# Substitutions in a minibinder against a thioredoxin domain-containing protein

The target is a thioredoxin domain-containing protein.

Target sequence: MELTLVSSSFCGACARTRSVLADAVRFLPDATVTEIDVAREPDAAEALDIRFTPTVIIRDEDGAEVFRAEGVPTVPQVLTAAVKALPA

Starting binder: GPEEEREREERELGEVVEAMEEKLARSKRAHREAKRRMREEGATEEAREEVARRGRVVTNAAKLLRIYKEEAARELAQQ

Structure prediction before any mutation:
């Protein structure tokens, strides 16, 4: 599964979200975390319909989006969504 | 306020535990099905490896649930 942080420069909420994802992945050994900076990768951000930073997106093993949060999610919110998406 | 935040955290903790319990249950069912297939269709090397792999998933899911419950309980107790 893939956890994506969509971020911008000079963004304290994005820094807090980065920490949230770091904490959550301690329980998700096979998860990949990627970060998209909206200024560095504007086409990628547009393709994902990003309207707010930070935005957190989780995709399952099939690449389907199963979670999206605008703002700073909690560790439990991220874990609940990620665990539900884990293959059997 | 602090009381409302604690109640939200407890609810969200319960949701993670439920998700992990469901994951564990799914992995146990998959493990039992792999063992049943091996008994009925033949104990090939592939079948034995599938049973072993499914068993490791069960062990890991049970460990994840235990560790998360312990760590989350510590976090709430320290607030």
């Amino acid at each position: 599964m893939e956890l994506t942080l969509v971020s911008s420069s000079f963004c304290g909420a994005c820094a807090r979200t980065r920490s949230v994802l770091a904490d959550a992945v301690r329980f998700l050994p096979d998860a990949t975390v990627t970060e998209i900076d909206v200024a560095r990768e504007p086409d990628a951000a547009e393709a994902l319909d990003i309207r707010f930073t930070p935005t957190v997106i989780i995709r399952d093993e099939d690449g389907a989006e199963v979670f999206r949060a605008e703002g700073v999610p909690t560790v439990p919110q991220v874990l609940t969504a990620a665990v539900k998406a884990l293959p059997a | 306020g602090p009381e409302e935040e604690r109640e939200r955290e407890e609810r969200e903790l319960g949701e993670v535990v439920e998700a992990m319990e469901e994951k564990l249950a799914r992995s146990k069912r998959a493990h039992r099905e792999a063992k049943r297939r091996m008994r009925e269709e033949g104990a090939t090397e592939e079948a034995r490896e599938e049973v072993a792999r499914r068993g490791r998933v069960v062990t890991n899911a049970a460990k994840l649930l235990r560790i998360y419950k312990e760590e989350a309980a510590r976090e709430l107790a320290q607030q």

All structures and binding changes here are computed predictions, not laboratory measurements.

## V57F

Val57, on the binder's second helix, grazes target Ala88. Does V57F reduce predicted binding?

Result: Yes, it reduces it, and the starting design remains the reference for comparison. Phe57 rests against Ala88, but an aromatic ring may gain little from so small a residue at the chain's end.

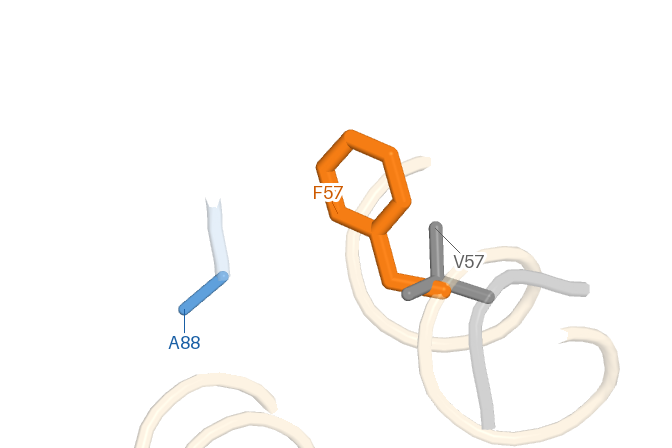
V57F beside target Ala88, with the old side chain gray, the new one orange and target residues blue. These views use one predicted model apiece and draw its polar contacts as dashes; the text counts only contacts that most of the models share.

## E12Y

On the binder's first helix, Glu12 hydrogen-bonds to target Thr74 and lies against Pro76. With E12Y, would the modelled complex be more or less stable?

Result: Much less stable. The mutant cannot be placed reliably on the target, perhaps because bulky tyrosine cannot reproduce glutamate's hydrogen bond.

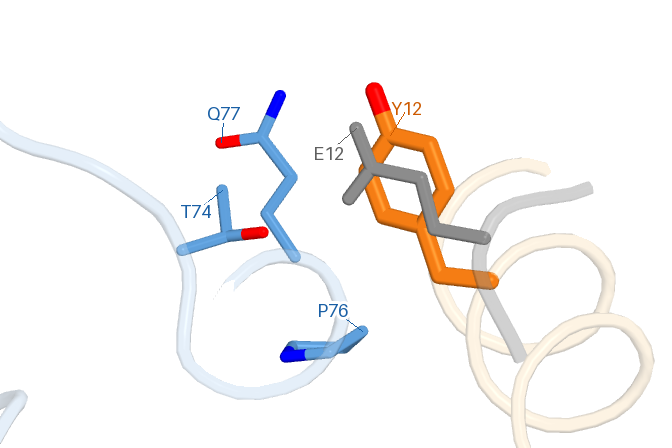
E12Y with target Thr74, Pro76 and Gln77.

## E12K

How is predicted binding affected by E12K, which reverses the charge beside target Thr74 and Pro76?

Result: Very negatively, again with no dependable pose. Lysine's side chain cannot accept a hydrogen bond, and both substitutions suggest that this site prefers a carboxylate.

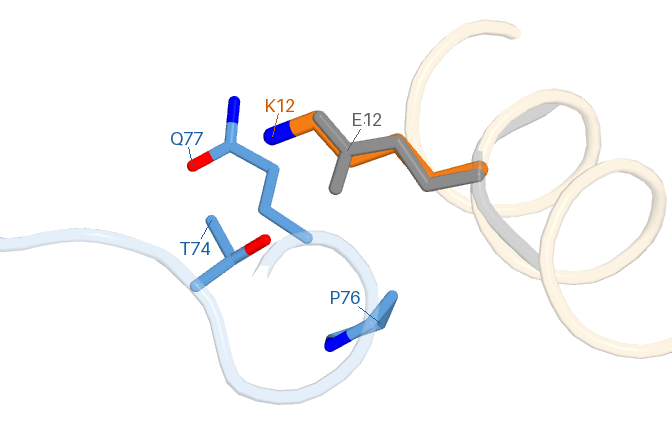
E12K laid onto the reference pose, near target Thr74, Pro76 and Gln77.

## A19E

Binder Ala19, in the first helix, nestles against Thr80, Val83 and Lys84 of a target helix. Does A19E strengthen or weaken the predicted complex?

Result: It weakens it greatly, leaving the binder's placement uncertain. Glutamate could in principle pair with Lys84, but probably lacks room between the helices.

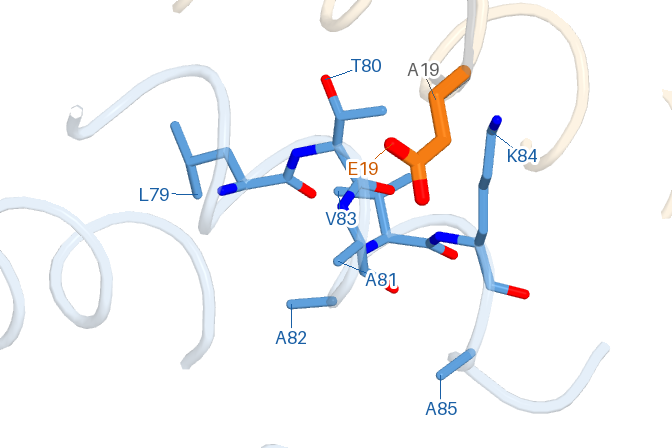
A19E laid onto the reference pose, along target Leu79 through Ala85.

## K23I

Lys23, in the binder's first helix, lies across target Val83 and Leu86 and hydrogen-bonds to the Pro87 backbone. How would K23I change predicted engagement?

Result: It weakens engagement. The binder adopts a different pose, with Ile23 against target Leu79 and Val83. Isoleucine lacks the reach and polar tip that likely help align the binder with the target's terminal loop.

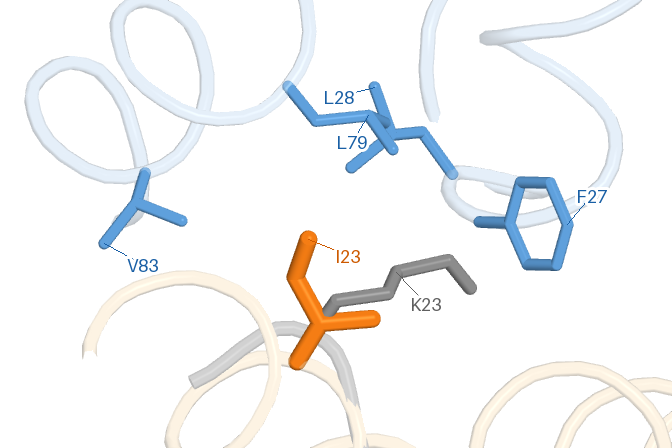
K23I with the old binder laid onto the new pose, near target Phe27, Leu79 and Val83.

## E71I

Glu71, in the binder's second helix, forms a salt bridge with target Arg26 and touches Phe27. Is E71I expected to reduce binding?

Result: Yes, it reduces it. The pose shifts, bringing Ile71 onto target Pro76. New contacts form at target Leu86 and Pro87, but binder Glu12 loses Thr74 and Pro76. The salt bridge probably helps hold the helices in register.

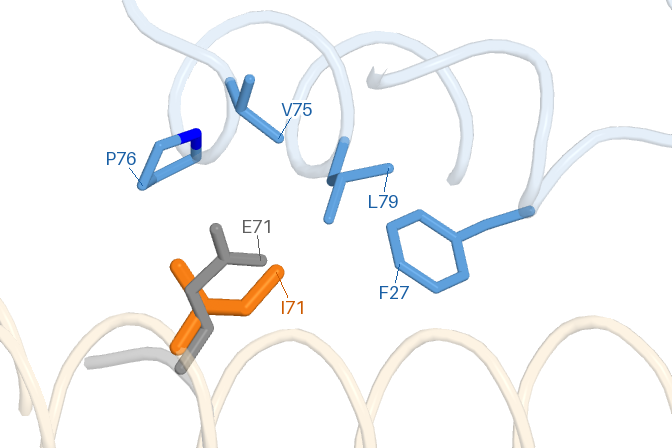
E71I with the old binder laid onto the new pose, near target Phe27, Pro76 and Leu79.

## A19L

A19L puts a larger hydrophobic group where alanine meets target Thr80, Val83 and Lys84. Would the predicted complex be more or less stable?

Result: Far less stable, and no trustworthy pose emerges. Since leucine is uncharged, size looks like the problem it shares with glutamate.

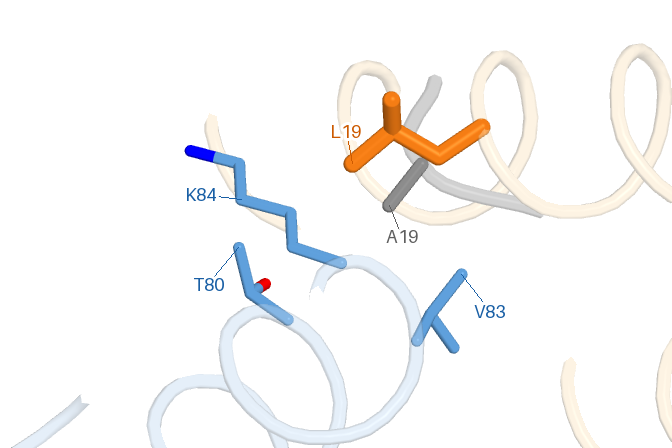
A19L with target Thr80, Val83 and Lys84.

## R54A

From the binder's second helix, Arg54 hydrogen-bonds to the backbone of target Ala88. How is computed binding affected by R54A?

Result: Very negatively. Ala54 makes no lasting contact, and binder Arg26 loses its hydrogen bond to the target's Leu86 backbone. In this reference, the two arginines may secure the terminal loop together.

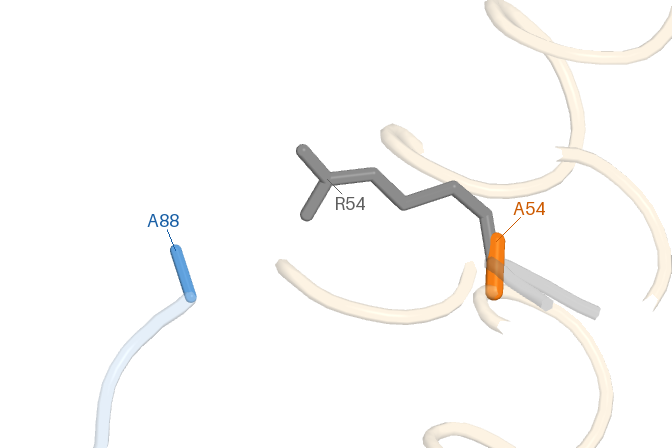
R54A with target Ala88.

## A19V

A19V adds just two methyl groups to the alanine facing target Thr80, Val83 and Lys84. Does it strengthen or weaken the modelled complex?

Result: It weakens it sharply, with no reliable docking arrangement. Even valine seems too large, and its branching also suits a helix less well.

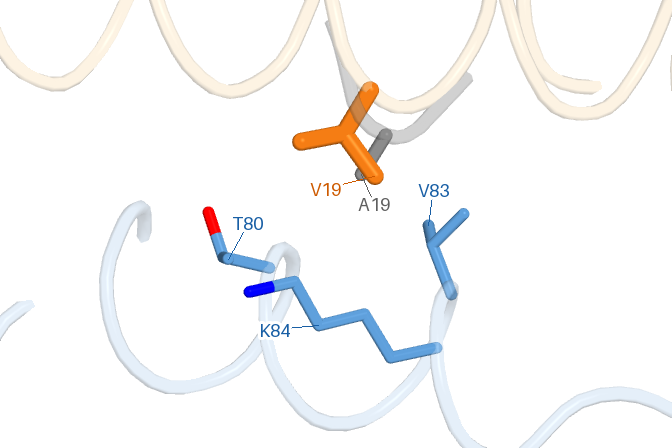
A19V with target Thr80, Val83 and Lys84.

## I67L

Ile67, in the binder's second helix, only brushes target Phe27. How would I67L change predicted engagement?

Result: It strengthens engagement, and this mutant becomes the reference. Leu67 touches Phe27 just as lightly, so contacts do not explain the gain. Leucine's greater preference for helices may contribute.

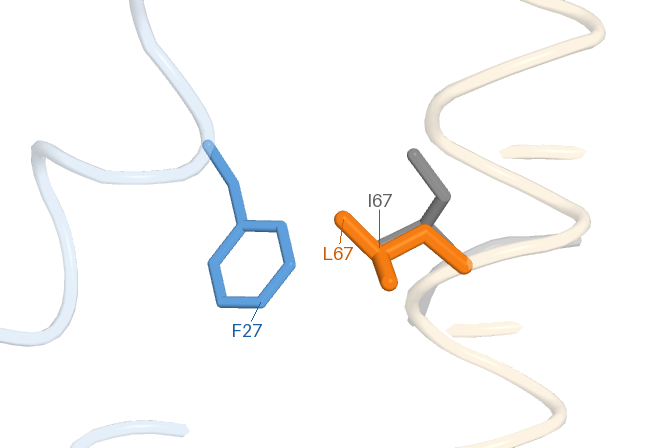
I67L with target Phe27.

## V57R

V57R replaces the valine skimming target Ala88 with a long, positive side chain. Does it reduce predicted binding?

Result: No, it increases it, making I67L/V57R the reference. Arg57 leans on target Pro87. A flexible chain with a polar tip may suit this loop better than valine or phenylalanine does.

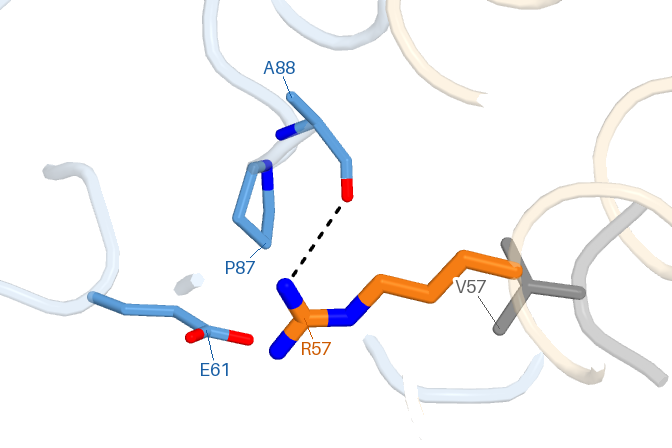
V57R with target Glu61, Pro87 and Ala88.

## A19T

In this reference, binder Ala19 contacts target Thr80 and Val83. With A19T, would the computed complex be more or less stable?

Result: Much less stable. Thr19 keeps both neighbours and also reaches target Lys84, but this may reflect crowding, as inferred for the other substitutions here.

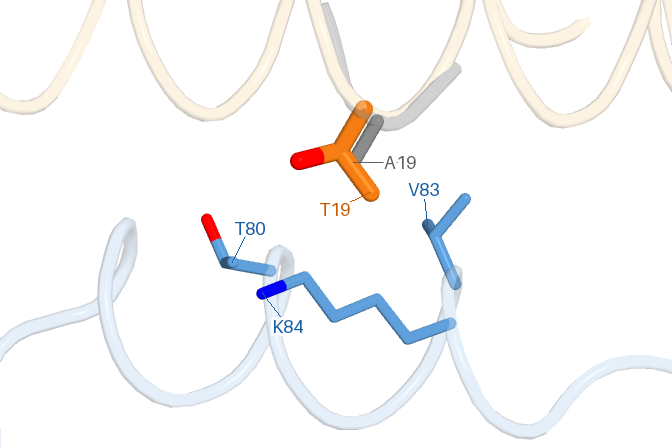
A19T with target Thr80, Val83 and Lys84.

## S27V

Ser27, in the binder's first helix, makes glancing contact with target Ala88. How is predicted binding affected by S27V?

Result: Very negatively. Binder Val27 and Arg57 both settle against Ala88, while Ala19 leaves target Thr80 and binder Arg26 loses its bond to the target's Leu86 backbone. Valine may nudge the loop out of position.

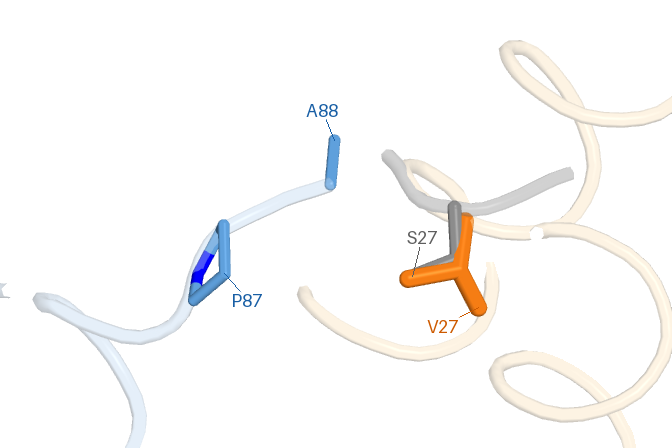
S27V with target Pro87 and Ala88.

## E15W

Glu15, in the binder's first helix, scarcely reaches target Thr80. Does E15W strengthen or weaken the predicted complex?

Result: It does neither appreciably, and the reference stands. Binder Leu64 picks up target Pro29, but Trp15 remains at the margin of Thr80, probably too peripheral to matter.

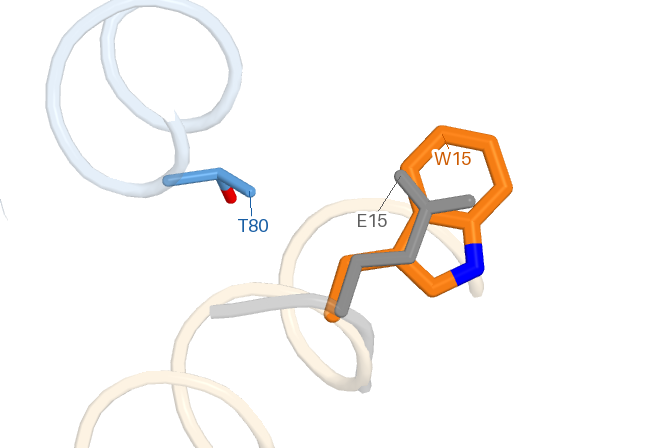
E15W with target Thr80.

## L13V

Leu13, in the binder's first helix, has no consistent target contact. How would L13V change modelled engagement?

Result: It strengthens engagement, and L13V joins the reference. Val13 grazes target Pro76, binder Leu64 gains target Pro29, and binder Ala19 loses target Thr80. The benefit may be indirect, through how the helices settle. The Pro29 contact alone is an unlikely explanation, since E15W also produces it.

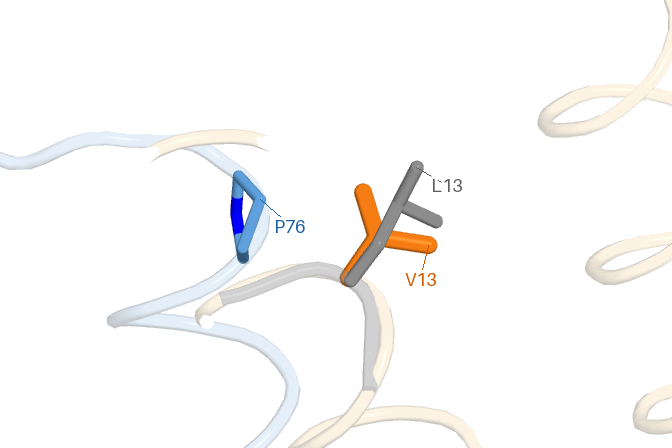
L13V with target Pro76.

## R57L

Binder Arg57 now touches target Pro87 and Ala88 only lightly. Does R57L reduce predicted binding?

Result: Yes, substantially, so arginine stays. Leu57 just brushes Ala88, binder Val16 loses its backbone hydrogen bond to target Thr80, and binder Leu64 parts from target Pro29. Arginine outperforms valine, phenylalanine and leucine here, perhaps because its charge suits the target's chain end.

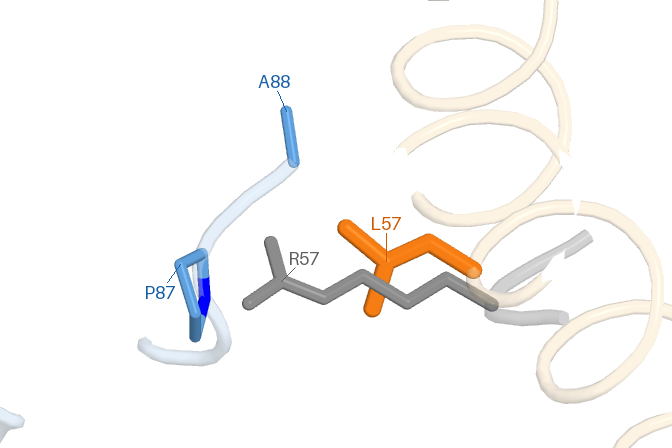
R57L with target Pro87 and Ala88.

## L13V/V57R/I67L

The best design carries L13V/V57R/I67L and is predicted, with a confidently modelled interface, to bind far better than the start.

Final binder: GPEEEREREEREVGEVVEAMEEKLARSKRAHREAKRRMREEGATEEAREEVARRGRRVTNAAKLLRLYKEEAARELAQQ

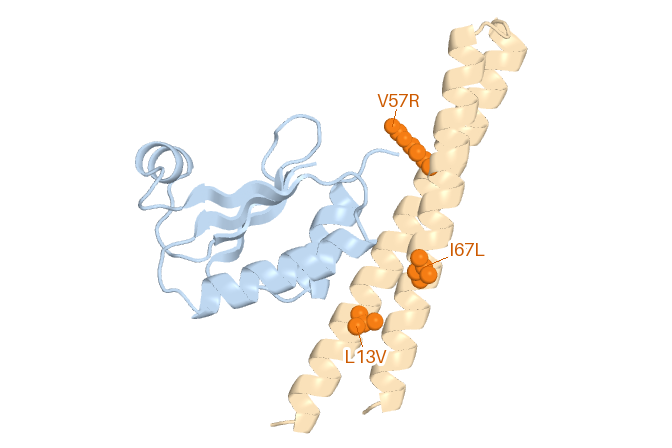
The final complex, with the target pale blue, the binder pale orange and side chains that differ from the start as orange spheres.

## What this target wants

The predictions favor a hydrophobic centre. Binder Val16, Ala19 and Met20 cover target Pro76, Leu79 and Val83, while binder Leu64, Leu67 and Tyr68 gather around target Phe27. Position 19 does best with alanine, 13 prefers valine to leucine, and 67 prefers leucine to isoleucine.

Around that centre, they favor polar anchors: binder Glu12 for target Thr74, and binder Glu71 for target Arg26. Facing the target's terminal loop, they favor long, positive side chains at binder positions 23, 54 and 57, alongside the backbone-binding Arg26 and Ser27 of the binder.

They disfavor enlarging position 19, replacing either anchoring glutamate, and putting hydrophobic side chains opposite the terminal loop, even when these add contacts.